# How an Antibody Fv Meets a Stress Responsive A/B Barrel Domain

The target is the Stress Responsive A/B Barrel Domain from Bauldia, and the binder is an antibody Fv, a heavy-chain and a light-chain variable domain. Everything here is computed, not measured: each verdict on binding is a prediction that rests on a modelled interface.

Target sequence: MHTHTVFFWLKDDVDESGSEAFWKGLDLLTREPHVRDRRIGKPAATSRDVVDSTYACAIVLRFDDLSDHDAYQVSDEHQAFLDACLGMISRVQVYDVAETD

Starting binder: VH: QVQLLESGAVLARPGTSVKISCKASGFDIIFYVFHWVKQRPGQGLEWIGGNFPILDLKMYDPKFQGRVTITADTSTSTVFMELSSLRSEDTAVYYCARSYAGSLGYWGQGTLVTVSS VL: DIQMTQSPSSLSASVGDRVTITCKASQDIYDRLSWYQQKPEKAPKSLIYYADFLQDGVPSRFSGSGSGTDYTLTISSLQPEDFATYYCLQSLDLPRTFGGGTKVEIK

Predicted complex (target, then binder):
Amino acid sequence: MHTHTVFFWLKDDVDESGSEAFWKGLDLLTREPHVRDRRIGKPAATSRDVVDSTYACAIVLRFDDLSDHDAYQVSDEHQAFLDACLGMISRVQVYDVAETD
Amino acid sequence: QVQLLESGAVLARPGTSVKISCKASGFDIIFYVFHWVKQRPGQGLEWIGGNFPILDLKMYDPKFQGRVTITADTSTSTVFMELSSLRSEDTAVYYCARSYAGSLGYWGQGTLVTVSS
Amino acid sequence: DIQMTQSPSSLSASVGDRVTITCKASQDIYDRLSWYQQKPEKAPKSLIYYADFLQDGVPSRFSGSGSGTDYTLTISSLQPEDFATYYCLQSLDLPRTFGGGTKVEIK
Repeated sequence: MHTHTVFFWLKDDVDESGSEAFWKGLDLLTREPHVRDRRIGKPAATSRDVVDSTYACAIVLRFDDLSDHDAYQVSDEHQAFLDACLGMISRVQVYDVAETD
Repeated sequence: QVQLLESGAVLARPGTSVKISCKASGFDIIFYVFHWVKQRPGQGLEWIGGNFPILDLKMYDPKFQGRVTITADTSTSTVFMELSSLRSEDTAVYYCARSYAGSLGYWGQGTLVTVSS
Repeated sequence: DIQMTQSPSSLSASVGDRVTITCKASQDIYDRLSWYQQKPEKAPKSLIYYADFLQDGVPSRFSGSGSGTDYTLTISSLQPEDFATYYCLQSLDLPRTFGGGTKVEIK
């Protein structure tokens, strides 16, 4: 299993309607056929020093293997997300995890 | 207007390498997936690999893994495919293509590579 | 790898005929199928994407249909400029895989 975790920061000028469009964009993106399990969310209400709560949105996606992850990355769903949403993003942080059994 | 212009025909010796360029105009290459397709004389189409520059993602058919390198130079708007350890069965036309709406919507004119014995 | 079985490998037809070409995928490809036309010594040209959507500038006599594993390209009334080789391509998985091609010739 390959776990693809992405944190998104949005530009300061993104208003509520832009934020709503971004969430819709994530919902469509994460329905790509190779995605086995998806979690979409925002920072939990936790406040320890080691907790980074500065991001706006996060996705956690599970794939059967790296090949399926790569197929997702070049999918039409991914391209449509970039076309619609890339202009709203100020920062992206990705963690790719190869699962140990 | 979207255009893909490939480098000219190549005559090469076995065991050498060839690097084909695909110069794009009318769009920014960083945002699109590119593909390379092989066609031997009188034969069908065969997918070699591709890349997605914004992600620095490269993809290869296992049959070509280890002999093919796909790269992009966004400053010159050019995608490259290098094929090493050339053999007679590598004699073919090589097309670059850009994705559009789930298909290979835009194609270069093709580059003939001839590997002489 | 997803294998694409295209049939027939060739056919002969007259101007005005209805022509049907099929591609069968070794697994469900969720309509990630496109069709291409290639004339001798020319680059392929995209005709159909997502199984049944016409590419811009493609005549309406071309249509695509199918789902799951079974897909069809139809030319409703063959024209002189339609004598060519046709290919399908699956774009669900890596590696991308083409069908073997169908050569449409003048009878």

Residues are numbered sequentially along each chain shown.

## The site and the starting interface

The modelled site is mostly helical. Target V74, L82, L86 and A71 offer greasy surface, while D68, D70, D76 and E77 bring negative charge. A loop adds target E32, P33 and H34.

In the starting model, the heavy chain covered the helices. Its F52 lay against target V74 and L82, L55 against Q73 and H78, L57 against D70 and Q73, and both V33 and M59 against V74. Heavy-chain F31 reached target L86. The light chain covered the loop: its L92 touched target P33 and H34, D93 hydrogen-bonded to H34, and R32 formed a salt bridge with E77. Light-chain L94 sat over target D70 and A71.

Each round changed the best design so far, and a variant replaced it only if predicted to bind better.

## CDR-H3, CDR-L3 and the middle of CDR-H2

The first round tried heavy-chain S99N, in CDR-H3. S99 had no lasting contact with the target. In the S99N variant, the bond with the target was predicted to be stronger than in the starting design, so it became the best design so far. N99 made light contact with target V74 and D76, perhaps because asparagine is larger than serine and still polar.

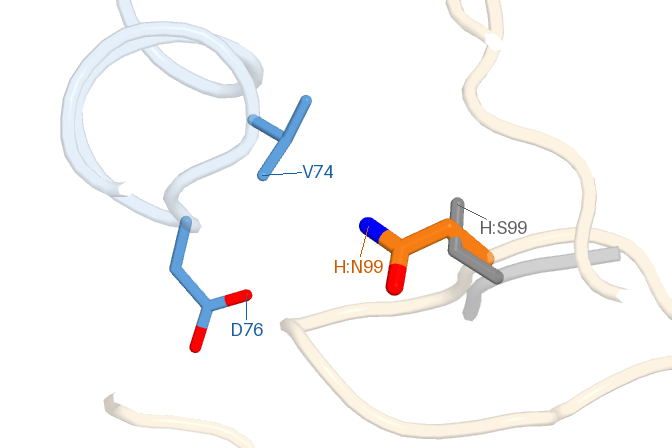
Heavy-chain S99N near target V74 and D76, with the old side chain in gray, the new one in orange and the target's residues in blue. Dashes in these pictures mark polar contacts in a single prediction; the discussion ignores those that don't recur across predictions.

The next round tried light-chain L94F, in CDR-L3, where L94 touched target D70, A71 and V74. The variant probably binds the target much worse, so it was dropped. F94 kept A71 and V74 but lost D70, and light-chain Y50 lost its hydrogen bond to target D76. The larger ring may simply have been too bulky here.

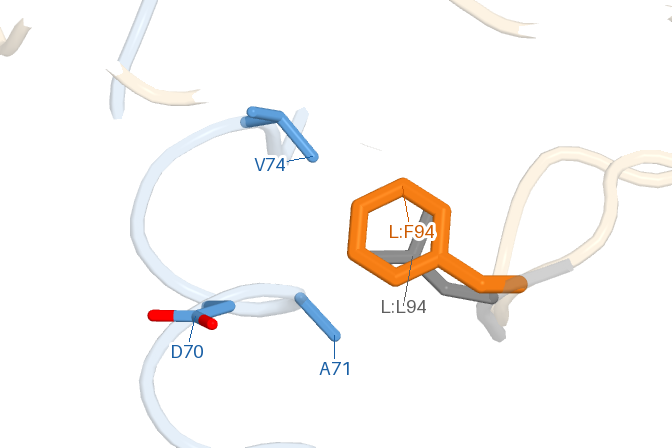
Light-chain L94F beside target D70, A71 and V74.

Then came heavy-chain F52V, in CDR-H2. F52 lay against target Q73, V74 and L82. The mutation likely makes a far looser binder than the best design so far, which stayed in place. V52 could not be placed with confidence; a plausible reason is that valine is too small to cover the same greasy surface.

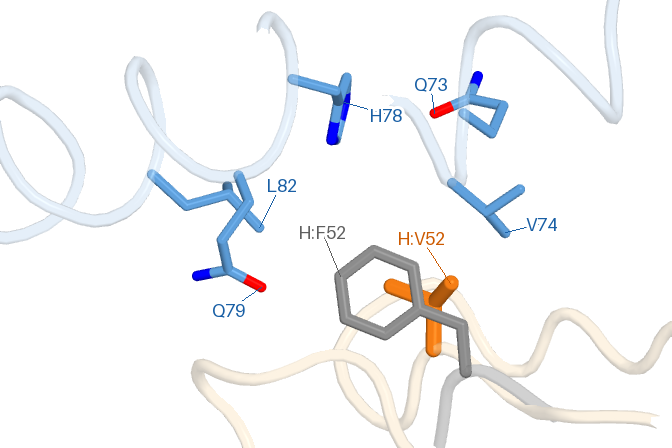
Heavy-chain F52V facing target Q73, V74, H78, Q79 and L82.

## The light-chain loops and CDR-H1

Light-chain L92Y changed a CDR-L3 residue that rested on target P33 and H34. By prediction, this binder binds about as strongly as the best design so far, which was kept. Y92 touched the same two residues, which suggests that an aromatic ring can stand in for leucine there.

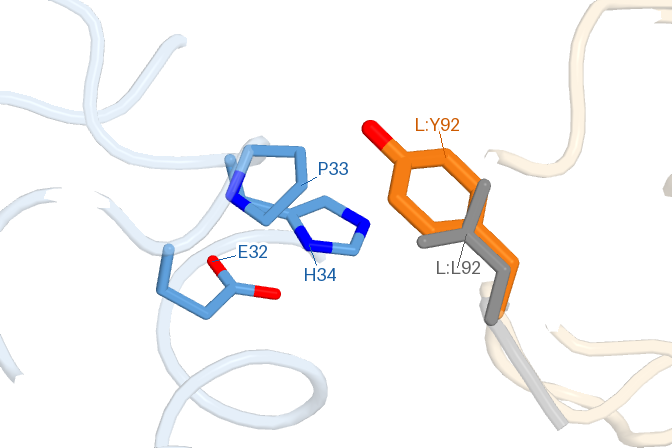
Light-chain L92Y at the target loop formed by E32, P33 and H34.

Light-chain Y50H followed, in CDR-L2. Y50 both touched target D76 and hydrogen-bonded to it. The flag on this mutation was a possible no-op for predicted affinity, and the best design so far was unchanged. H50 kept both interactions, probably because histidine, like tyrosine, is aromatic and can hydrogen-bond.

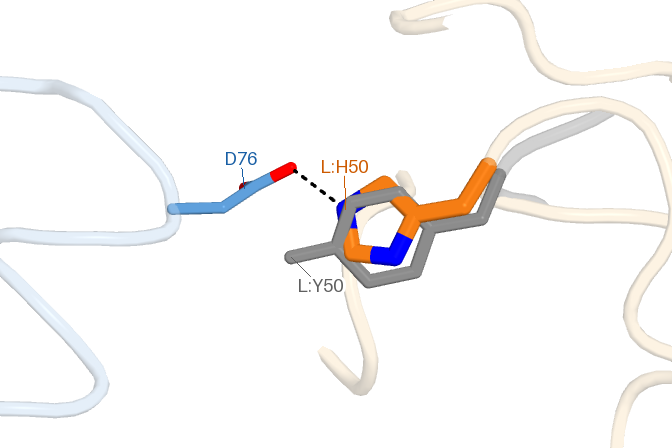
Light-chain Y50H next to target D76.

The next round paired heavy-chain F31I with light-chain L94N. F31, in CDR-H1, touched target L86, and its backbone hydrogen-bonded to Q79; L94 covered target D70, A71 and V74. In the F31I/L94N variant, the bond with the target was predicted to be much weaker than in the best design so far, which was retained. I31 kept both of F31's interactions, while N94 only grazed A71 and V74. Light-chain Y50 lost its hydrogen bond to target D76, though heavy-chain N99 gained one to D76 and light-chain R96 gained one to the backbone of V74. The contacts point towards the polar N94 as the problem, but the pair was not separated.

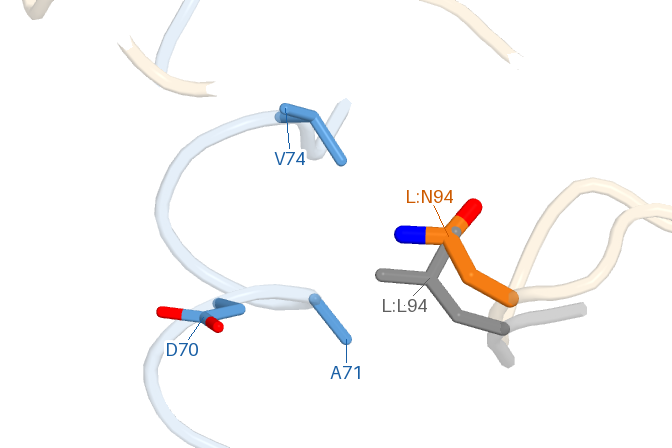
Light-chain L94N, one half of the pair, beside target D70, A71 and V74.

Light-chain Y30S altered CDR-L1, where Y30 lay against target P33. The variant probably binds the target about equally well, and the best design so far stayed as it was. S30 made no lasting contact, so the tyrosine's touch on P33 may have contributed little.

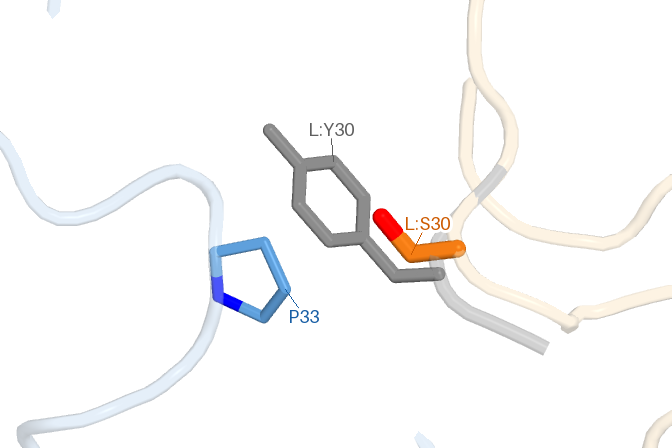
Light-chain Y30S near target P33.

## Along CDR-H2

Heavy-chain L55K replaced a leucine that touched target Q73 and H78. The mutation likely makes a looser binder than the best design so far, which was kept. K55 gained a hydrogen bond to Q73 but lost H78. The new bond may not have repaid the cost of putting a charged side chain where a greasy one had been.

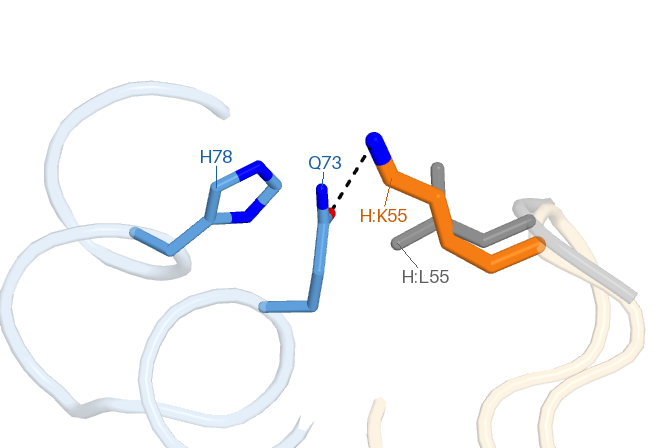
Heavy-chain L55K facing target Q73 and H78.

Heavy-chain I54K and M59F were tried together. I54 only brushed target L86, whereas M59 lay against V74. By prediction, this binder binds far more weakly than the best design so far, so neither mutation was carried forward. K54 lost the slight contact with L86, and F59 still covered V74. These contacts do not account for so large a drop, and the round cannot say which mutation caused it.

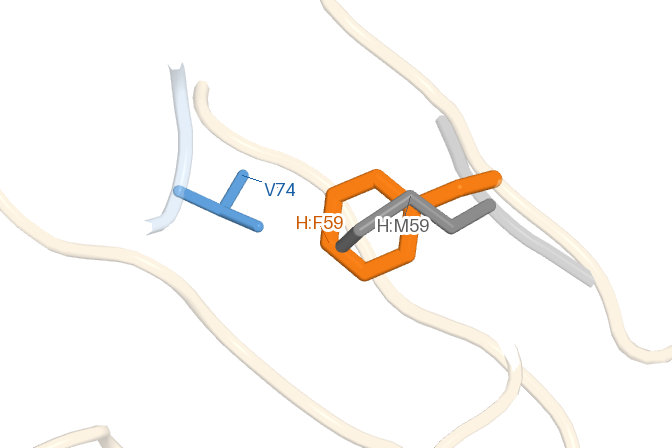
Heavy-chain M59F, one half of the pair, against target V74.

Heavy-chain L57E came next, at a leucine resting against target D70. The flag was a possible affinity loss, predicted to be large, and the best design so far remained. E57 had no reliable position in the model. Repulsion between the new negative charge and D70 is a likely cause.

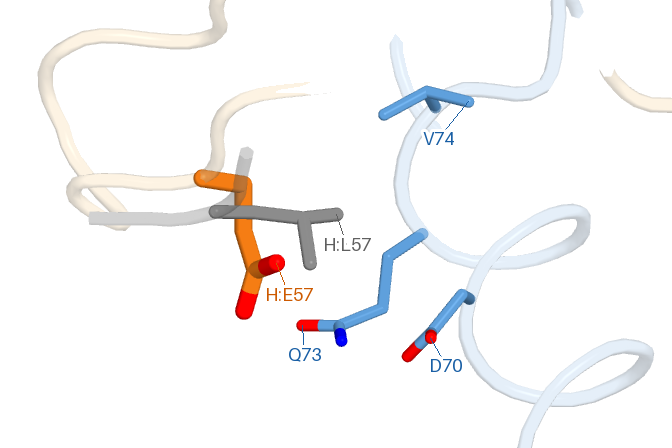
Heavy-chain L57E near target D70, Q73 and V74.

Heavy-chain F52W returned to the residue over target Q73, V74 and L82. In this variant, the bond with the target was predicted to be much weaker than in the best design so far, which was left unchanged. W52 could not be placed confidently either. With valine perhaps too small, tryptophan may be too large.

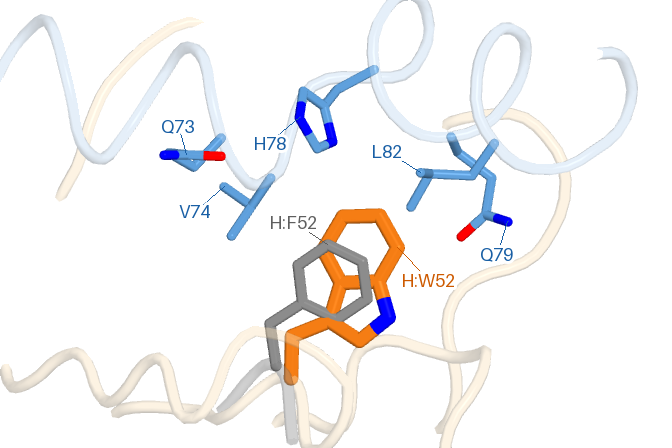
Heavy-chain F52W facing target Q73, V74, H78, Q79 and L82.

## CDR-L2, CDR-L3 and CDR-H1

Light-chain Y50R and D93E were made together. Y50 touched and hydrogen-bonded to target D76, and D93 hydrogen-bonded to H34. The variant probably binds the target worse, and it was set aside. R50 kept only a slight touch on D76, despite its opposite charge. E93 held its bond to H34 and also lay against it, but its negative charge sat close to target D68. Light-chain R96 gained a hydrogen bond to the backbone of V74. The weakened hold on D76 may matter, but the two mutations were not tested apart.

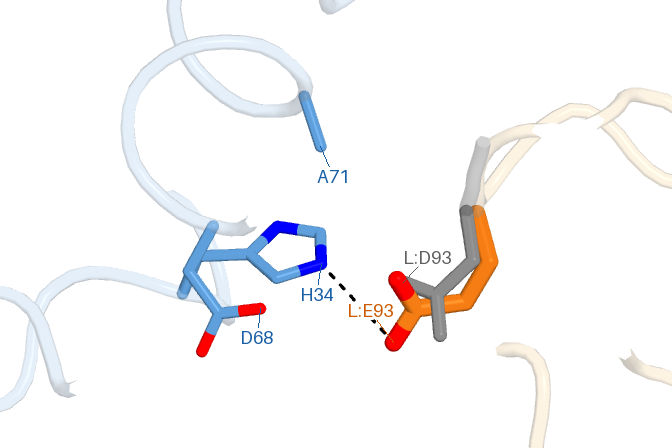
Light-chain D93E, one half of the pair, near target H34, D68 and A71.

Light-chain L92F went back to the leucine over target P33 and H34. The mutation likely makes a tighter binder than the previous best, so it became the best design so far. F92 touched the same two residues as leucine and tyrosine had, so the contacts alone do not explain the gain. Perhaps this spot favors a ring without a polar group.

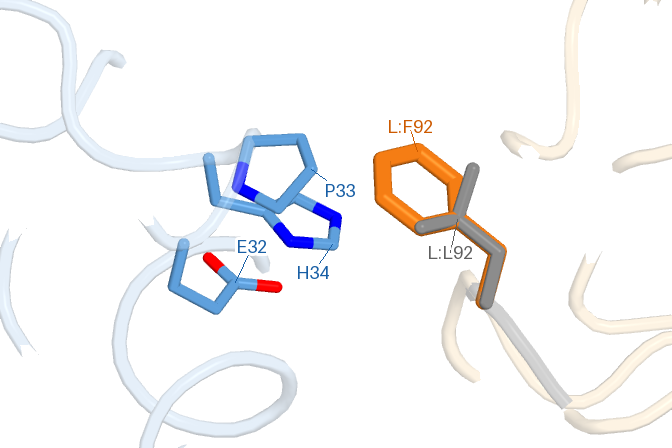
Light-chain L92F at the target loop formed by E32, P33 and H34.

Heavy-chain F31A tested the phenylalanine covering target L86. By prediction, this binder binds more weakly than the best design so far, which stayed. A31's backbone hydrogen-bonded to target Q79, but the contact with L86 was gone, probably because alanine is too small to reach it.

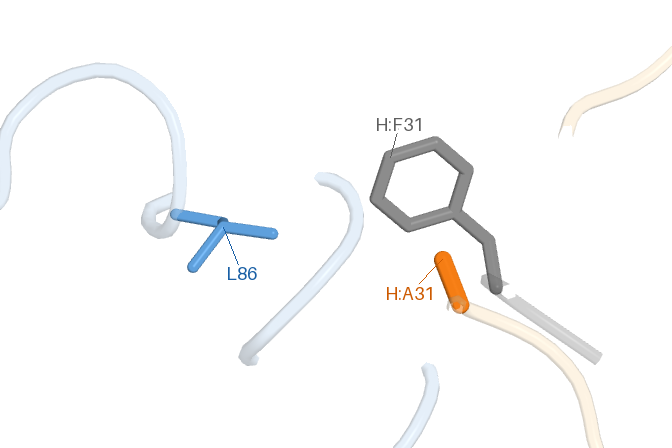
Heavy-chain F31A near target L86.

## CDR-H2 again, with CDR-H3 and CDR-L3

Heavy-chain L55W replaced the leucine touching target Q73 and H78. The flag was a possible affinity loss, again predicted to be large, and the best design so far held. W55 still touched H78 and hydrogen-bonded to Q73, so the contacts do not explain the drop; excess bulk is one possibility.

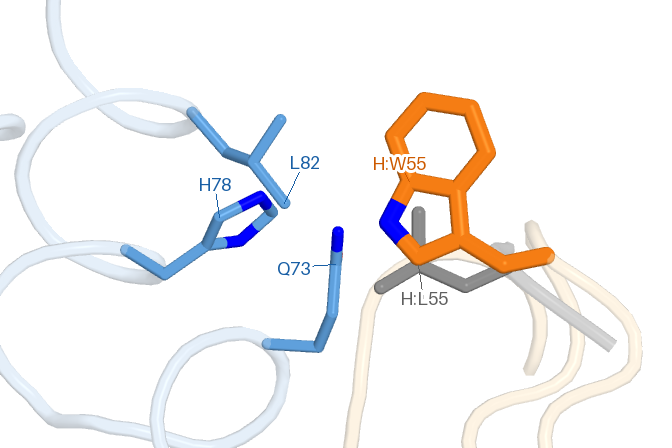
Heavy-chain L55W facing target Q73, H78 and L82.

Light-chain F92Y and R96K were combined. F92 covered target P33 and H34, while R96 only grazed V74. In the F92Y/R96K variant, the bond with the target was predicted to be much weaker than in the best design so far, which was kept. Neither new side chain could be placed with confidence. Tyrosine had earlier matched leucine at position 92, so R96K may share the blame, but nothing isolates it.

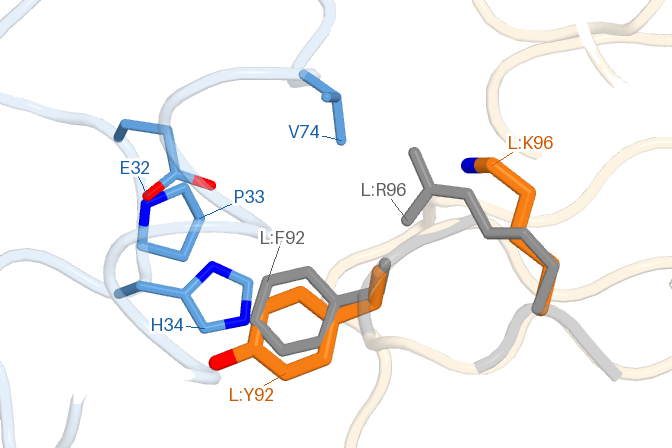
Light-chain F92Y and R96K near target E32, P33, H34 and V74.

Heavy-chain F52D put an acid where phenylalanine covered target V74 and L82. The variant probably binds the target much worse, and it was rejected. D52 had no dependable position, and a charged side chain is a poor match for greasy V74 and L82.

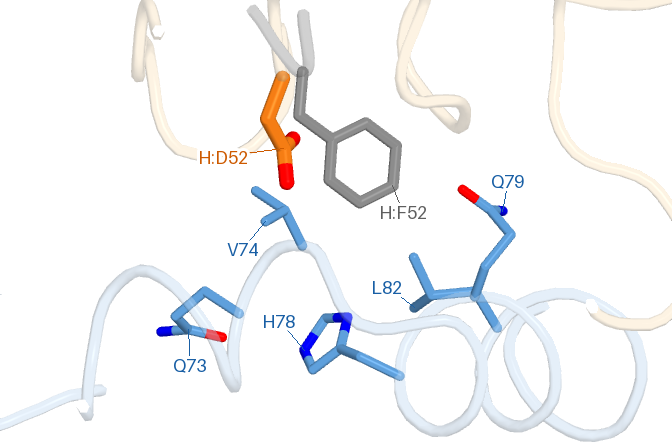
Heavy-chain F52D facing target Q73, V74, H78, Q79 and L82.

Heavy-chain A101K and light-chain D93N were made together. A101 had no lasting contact; D93 hydrogen-bonded to target H34 but sat close to the like-charged D68. The pair likely makes a tighter binder than the previous best, and it became the best design so far. K101 still made no lasting contact, while N93 kept the bond to H34 without the negative charge. Relief from D68 is a plausible reason, though K101's share is unknown.

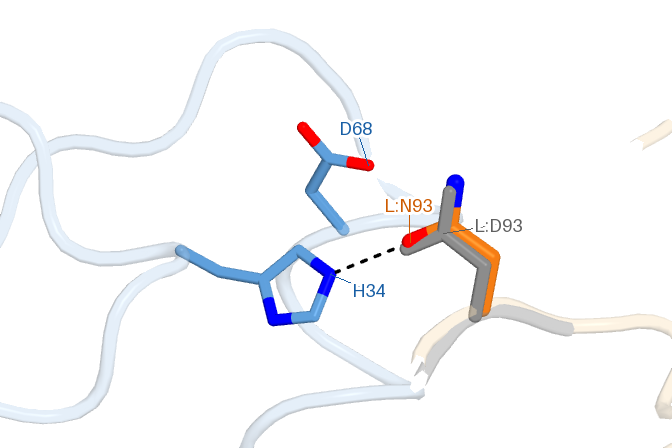
Light-chain D93N near target H34 and D68.

## The best design overall

The best design carries heavy-chain S99N and A101K with light-chain L92F and D93N, and is predicted to bind far better than the start.

Final binder: VH: QVQLLESGAVLARPGTSVKISCKASGFDIIFYVFHWVKQRPGQGLEWIGGNFPILDLKMYDPKFQGRVTITADTSTSTVFMELSSLRSEDTAVYYCARNYKGSLGYWGQGTLVTVSS VL: DIQMTQSPSSLSASVGDRVTITCKASQDIYDRLSWYQQKPEKAPKSLIYYADFLQDGVPSRFSGSGSGTDYTLTISSLQPEDFATYYCLQSFNLPRTFGGGTKVEIK

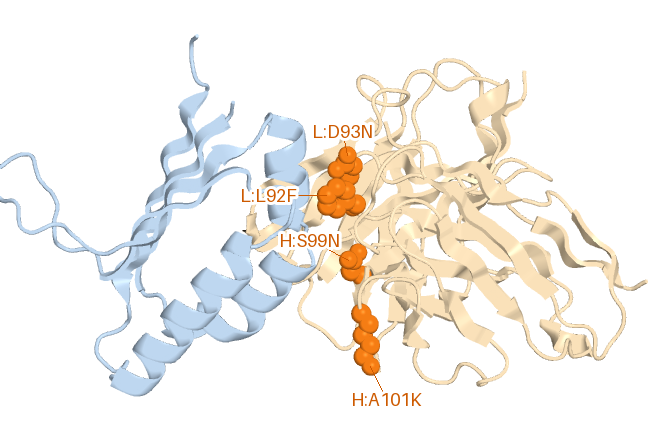
The whole final complex, with the target in pale blue, the binder in pale orange and the side chains that differ from the start as orange spheres.

## What this target wants from a binder

The predictions favor a greasy heavy-chain surface of well-judged size over the helices. Position 52 wants phenylalanine: valine, tryptophan and aspartate all fared far worse. Position 55 favors leucine over lysine or tryptophan, and position 57 should avoid an acid beside target D70. Position 31 needs enough bulk to cover target L86. Positions 54 and 59 remain unresolved.

On the light chain, position 94 favors leucine; phenylalanine fared far worse, and asparagine did too, though only in a pair. Position 92 favors phenylalanine over target P33 and H34. Position 93 should hydrogen-bond to H34, preferably without a negative charge near D68, though that lesson rests on paired mutations. Position 50 accepts tyrosine or histidine facing D76, and position 30 appears tolerant. Heavy-chain asparagine at 99 is a modest polar addition worth keeping.